User: The target is UPF0235 protein DES35_101767 from Schleiferia thermophila: MIWINDAIIMTVKIEAKPNSRKNIIEVVDDFTLKVRIASPPVEGRANKVLIEYLSEIFEISKSKIHLIKGQSSKIKWIKIDLEEDEYRTKIEKIRNHHR

The starting minibinder is: SEEEEEEREALILILRSLMQQLIYYQRRGASRRQILEVLRDIYEVVVDFGEDPEIRRRVLELLEEAAERGNFEELFERILRVLEQ

In silico complex, binder last:
């Protein structure tokens, strides 16, 4: 069995707020994102819009983004199938986009 | 069951992420308040996943001990052992 370092997948805490006029992301730190979602607060729909938005912002396939806890909660845990270094590069890009 | 395995895997992934955050904060000299907030998040996740009251108590004891000593080495492994009984 391979020791874990090469297969480290980032799991992030997302504080989600639906009913926004547009999708907005704020990077709190490498482990926490605040996302305002342009969707009514209908569980399945808001979650779908969130995943689509994360796919767009991270510039990765939706198939790499998995909601693992918080289906009906404002606090969501999302697994992003990126290596840690790749994830951190994406986060820095997102953080800098907020100029 | 498959659902139980998925839920267990999710719990472990979330706890690992919180431990990485804790270590990151400690290395950056984060305030004691910030450290305690992460420790509280760890406890709340254990509760949210519906763990036994006995398991919750043992995890809380580990978190309180780590907070008192300011030492988070092996905390994740210790929590995992409690979760596996």
């Amino acid at each position: 069995m391979i020791w874990i370092n090469d297969a480290i997948i980032m799991t992030v805490k997302i504080e989600a707020k639906p009913n926004s006029r547009k999708n907005i992301i704020e990077v709190v730190d490498d482990f926490t994102l605040k996302v305002r979602i342009a969707s009514p607060p209908v569980e399945g729909r808001a979650n779908k819009v969130l995943i689509e938005y994360l796919s767009e912002i991270f510039e990765i396939s939706k198939s790499k983004i998995h909601l693992i806890k918080g289906q009906s909660s404002k606090i969501k845990w999302i697994k992003i199938d990126l290596e840690e270094d790749e994830y951190r590069t994406k986060i820095e890009k997102i953080r800098n986009h907020h100029r | 069951s498959e659902e139980e395995e998925e839920e267990r895997e999710a719990l472990i992934l979330i706890l690992r992420s919180l431990m990485q955050q804790l270590i990151y904060y400690q290395r950056r000299g984060a305030s004691r308040r910030q450290i305690l907030e992460v420790l509280r998040d760890i406890y709340e996740v254990v509760v949210d996943f519906g763990e036994d009251p006995e398991i919750r108590r043992r995890v809380l004891e580990l978190l309180e001990e780590a907070a008192e000593r300011g030492n988070f080495e092996e905390l994740f492994e210790r929590i995992l052992r409690v979760l596996e009984q």

Reply: Every structure and change in binding here is a prediction, not a measurement.

User: Does replacing the binder's E with R at position 37 enhance binding?

Reply: Yes, it enhances predicted binding and becomes the running best. E37, on helix 2, has no steady partner, whereas R37 forms a salt bridge with target D29. A positive charge probably suits this acidic spot. Binder R16 also gains contacts with target W3 and D6.

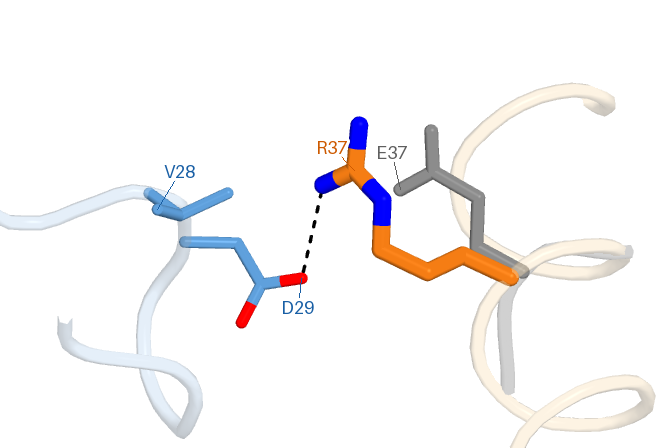
E to R at position 37 near target V28 and D29, with the old binder overlaid on the new pose (old side chain gray, new orange, target blue). These views use one predicted model apiece and draw its polar contacts as dashes; the discussion ignores those that don't recur across predictions.

User: If we introduce R to W at position 16, Y to R at 24, R to I at 37 and F to V at 76, should the binder improve?

Reply: No, expect a large decline. The pose shifts, positions 16 and 76 release target W3, and the bridge to target D29 disappears. R24 pairs with target E84 but loses tyrosine's other contacts, including target D30, F31 and R88.

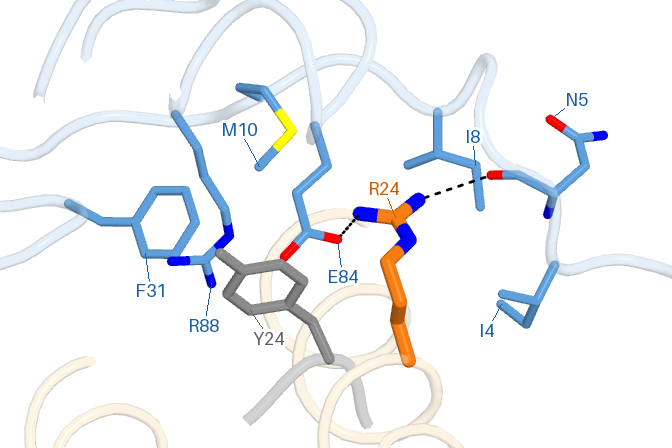
Y to R at position 24, with target F31, E84 and R88.

User: Should S to R at position 17 go into affinity maturation?

Reply: No, it is predicted to undermine binding severely. Serine hydrogen-bonds to target T11 and the backbone of I9. Arginine instead lies against target T11 and F31 in a shifted pose, suggesting too little room for it.

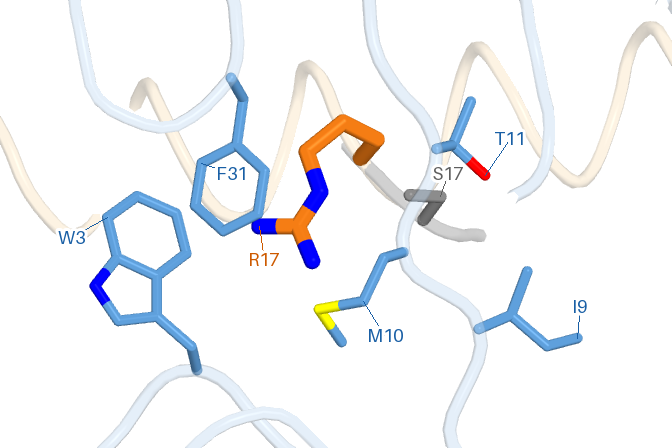
S to R at position 17, with target I9, T11 and F31.

User: Should we avoid combining Y to F at position 25, R to H at 28, R to S at 37 and V to M at 45?

Reply: Yes, predicted binding drops sharply. M45 adds contact with target K69, but the pose moves, F25 cannot hydrogen-bond to target D30, and S37 loses the bridge to target D29. No single replacement can be blamed.

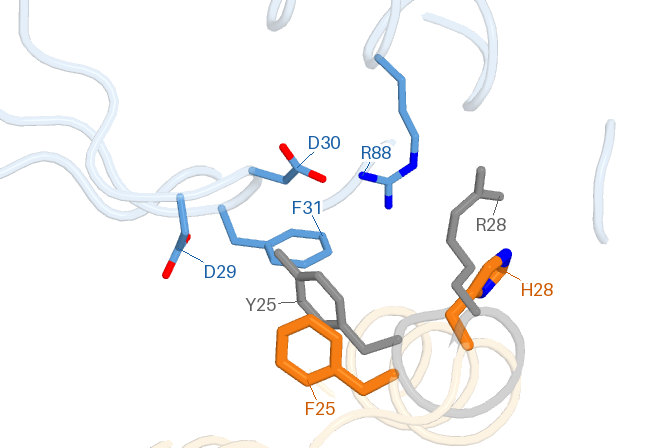
Y to F at position 25 and R to H at 28, with target D30, F31 and R88.

User: Does S to H at position 17 enhance binding?

Reply: No, it greatly reduces modelled binding. Histidine bonds to the backbone of target T11 but gives up serine's hold on target I9. The pose shifts again, reinforcing the inference that bulk fits poorly here.

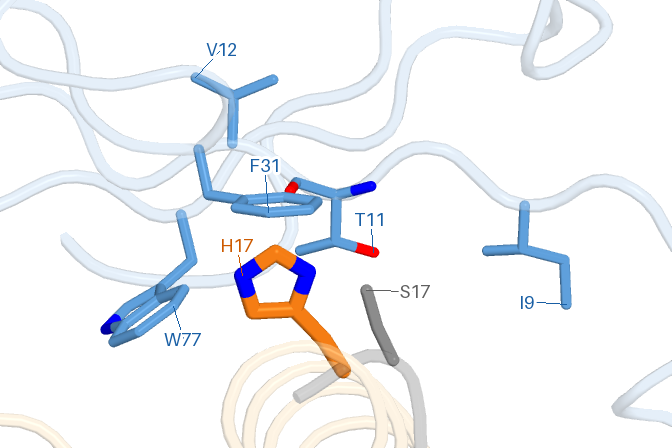
S to H at position 17, with target I9, T11 and F31.

User: With Q to G at position 20, Y to F at 25 and Q to S at 34, should we expect improvement?

Reply: Yes, improvement is expected, and all three join the running best. G20 surrenders glutamine's hydrogen bonds to the target backbone, F25 rests against target D30 and F31, and S34 has no steady partner. Binder S17 and R37 gain hydrogen bonds to target T11 and T32 respectively, which may offset the losses.

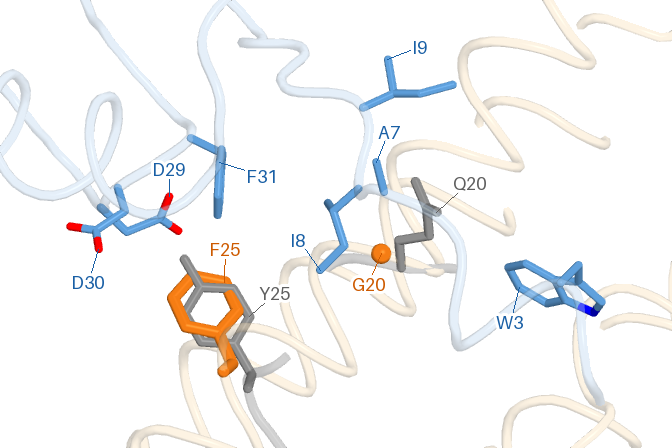
Q to G at position 20 and Y to F at 25, with target I8, D30 and F31.

User: Do L to Y at position 11, S to T at 17 and G to Y at 20 belong in affinity maturation?

Reply: No, computed binding is far weaker. Y11 only grazes target K69, T17 loses serine's hydrogen bonds, and Y20 meets target I2 in a shifted pose. The added bulk may keep helix 1 from settling.

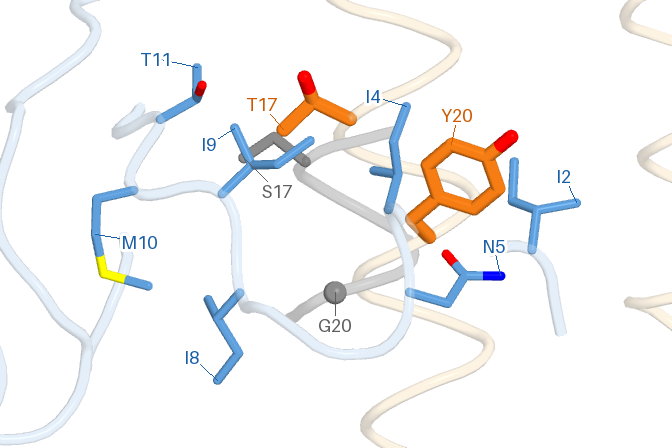
S to T at position 17 and G to Y at 20, with target I2, I9 and T11.

User: Should R to H at position 28 be avoided on its own?

Reply: Yes, predicted binding falls steeply. Arginine leans on target R88 despite their like charges, while histidine finds no lasting contact in this design. Binder Q21 and Y24 also lose hydrogen bonds, so the losses apparently outweigh any relief from repulsion.

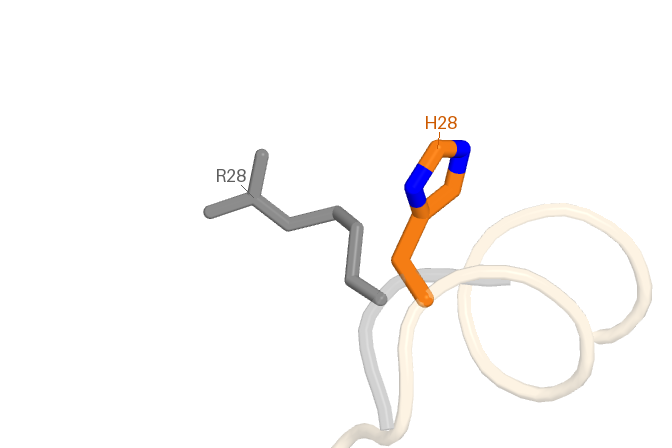
R to H at position 28, with the old binder overlaid on the new pose and no target residue close enough to draw.

User: Does E to R at position 6 enhance binding?

Reply: No, predicted binding is essentially unaltered, and the running best stays. Neither side chain engages the target, which probably explains why reversing the charge matters little.

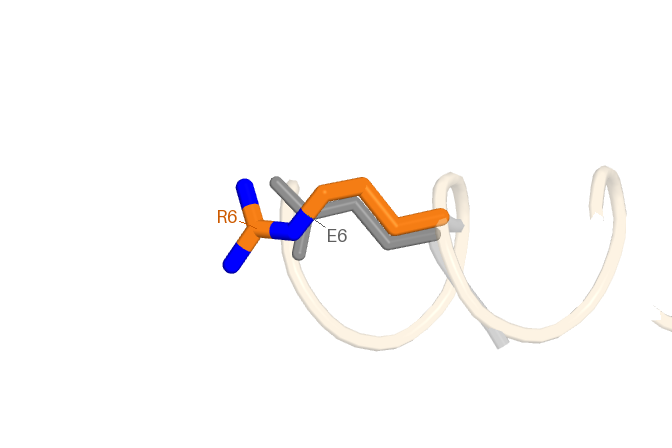
E to R at position 6, with no target residue close enough to draw.

User: If we introduce E to D at position 7, S to G at 17, R to H at 28 and E to A at 65, should the binder improve?

Reply: Yes, expect improvement, making this the running best. H28 now hydrogen-bonds to target E84 and touches R88, and binder F49 gains contact with target K69. D7 loses the bridge to that lysine, G17 sheds serine's hydrogen bonds, and A65 makes no contact. Since H28 alone fares badly, its effect seems to depend on its companions, perhaps the tiny G17, though this step cannot separate them.

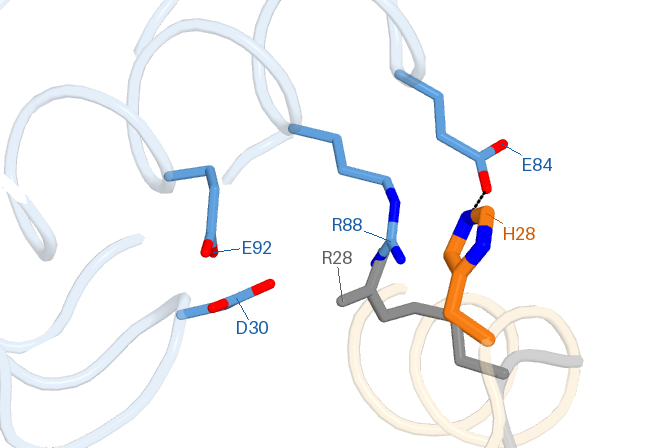
R to H at position 28, with target E84 and R88.

User: Should M to Q at position 19, G to P at 20, F to W at 25 and F to M at 76 enter affinity maturation?

Reply: No, they are predicted to weaken binding greatly. Positions 19 and 76 let go of target W3, W25 loses target F31, and the pose changes. Proline touches target I8 but may distort helix 1.

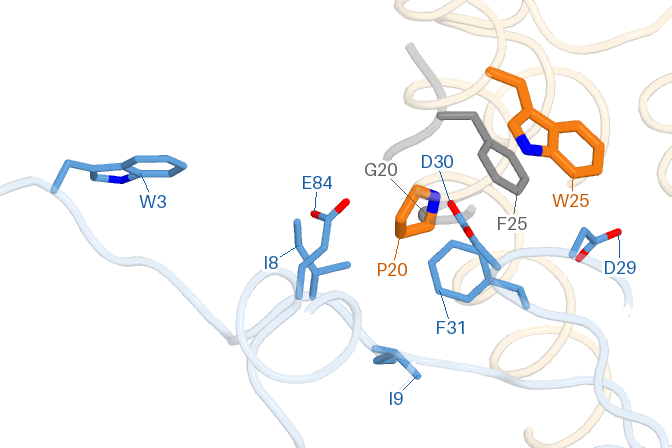
F to W at position 25 and G to P at 20, with target W3, I8 and F31.

User: Should we avoid M to V at position 19, Q to R at 21, I to F at 23 and F to V at 49?

Reply: Yes, modelled binding drops heavily. The shorter V19 and V49 largely lose target W3 and K69 respectively, while F23 keeps target W3 but loses I4 and I8. R21 retains glutamine's partners. Thinner packing may contribute.

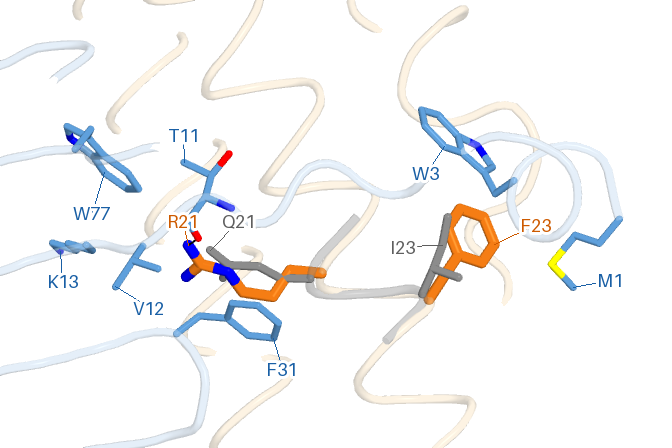
Q to R at position 21 and I to F at 23, with target W3, T11 and F31.

User: Does Q to R at position 21 alone enhance binding?

Reply: No, it sharply reduces predicted binding. Arginine keeps the contacts with target T11 and F31 and even adds a bond to the latter's backbone. Binder R37 loses its hydrogen bond to target T32, but the contacts hardly explain so large a fall.

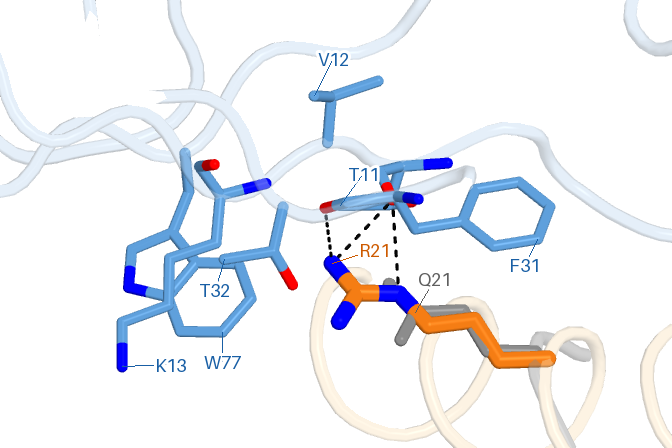
Q to R at position 21, with target T11, F31 and T32.

User: Should we expect improvement from L to I at position 13, Q to R at 21 and V to M at 45?

Reply: No, expect a steep decline. I13 and M45 preserve contact with target I68 and W77 respectively. R21 bonds to the backbone of target F31 instead of T11, and binder R37 again loses target T32. Given its result alone, R21 is the likeliest cause.

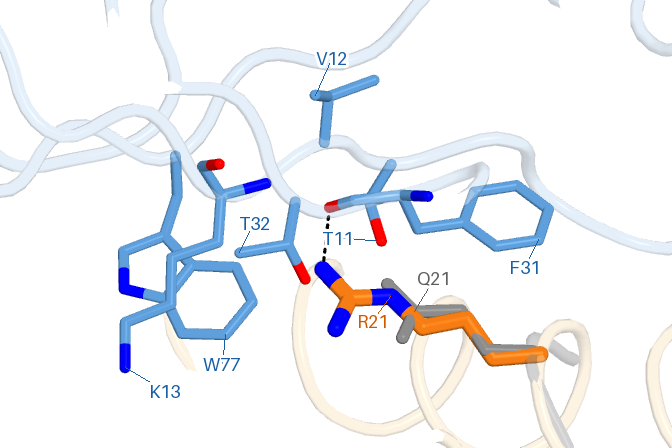
Q to R at position 21, with target T11, K13, F31 and T32.

User: Should I to H at position 14, F to R at 25, S to K at 34 and R to Y at 37 go into affinity maturation?

Reply: No, predicted binding is far worse. The variant cannot be placed reliably, so its contacts are unknown. It plausibly misses I14's packing against target I68, K69 and W77, F25's against target F31, and R37's salt bridge.

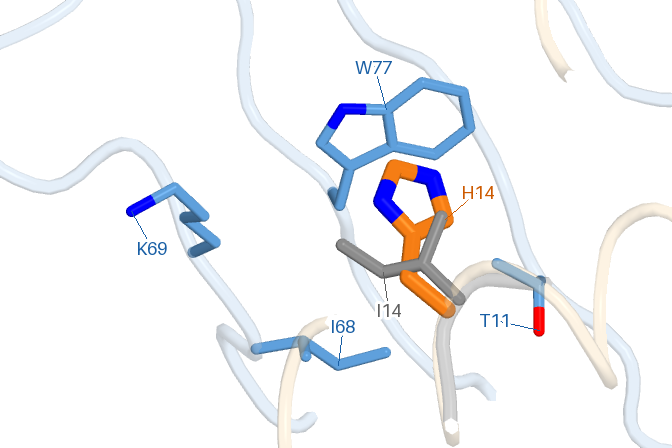
I to H at position 14, overlaid on the earlier design's pose, with target I68, K69 and W77.

User: Should F to L at position 25, R to I at 27, R to I at 37 and E to D at 74 be avoided?

Reply: Yes, computed binding drops greatly. The isoleucines cannot reproduce the salt bridges to target E84 and D29, L25 merely brushes target F31, and the pose shifts. Position 74 has little contact either way.

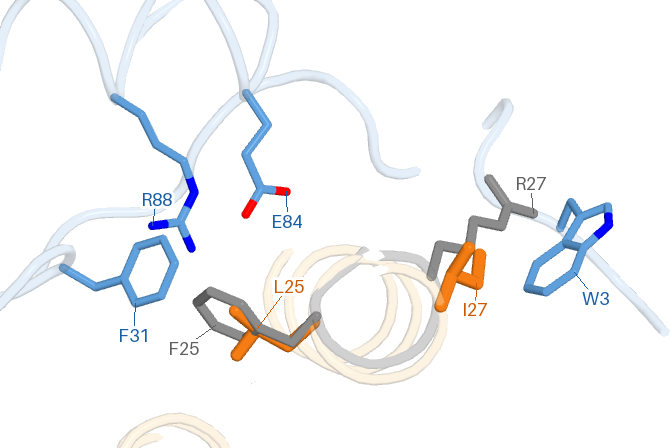
R to I at position 27 and F to L at 25, with target F31 and E84 and the old binder overlaid on the new pose.

User: Which design is best overall?

Reply: The one from step ten, predicted to bind far better than the start, with a confidently modelled interface: SEEEEEDREALILILRGLMGQLIYFQRHGASRRSILRVLRDIYEVVVDFGEDPEIRRRVLELLEAAAERGNFEELFERILRVLEQ

It carries D7, G17, G20, F25, H28, S34, R37 and A65.

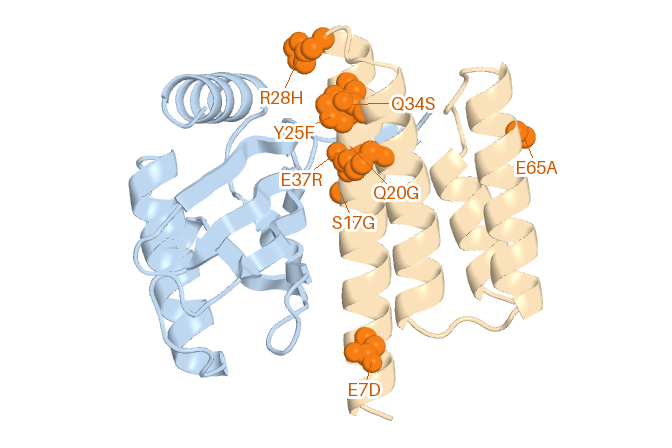
The final complex, with the target pale blue, the binder pale orange and side chains that differ from the start as orange spheres.

User: What does this target want from a binder?

Reply: The predictions favor hydrophobic packing supported by complementary charges. Binder L13, I14, L18, V45 and F49 cover the target's I68, K69 and W77 patch. Binder M19, I23 and F76 gather around target W3, and the aromatic Y24 and F25 meet target F31.

Arginine at 37, facing target D29, is the one gain shown in isolation. Binder R27 and D41 add salt bridges to target E84 and K13, while neutral Q21 bonds to the backbone of target T11. Small residues are favored at 17 and 20, and histidine at 28 only alongside its accompanying replacements.

The predictions argue against bulk at 17, arginine at 21 and, from combined replacements only, stripping away the salt bridges or the packing around target W3 and F31.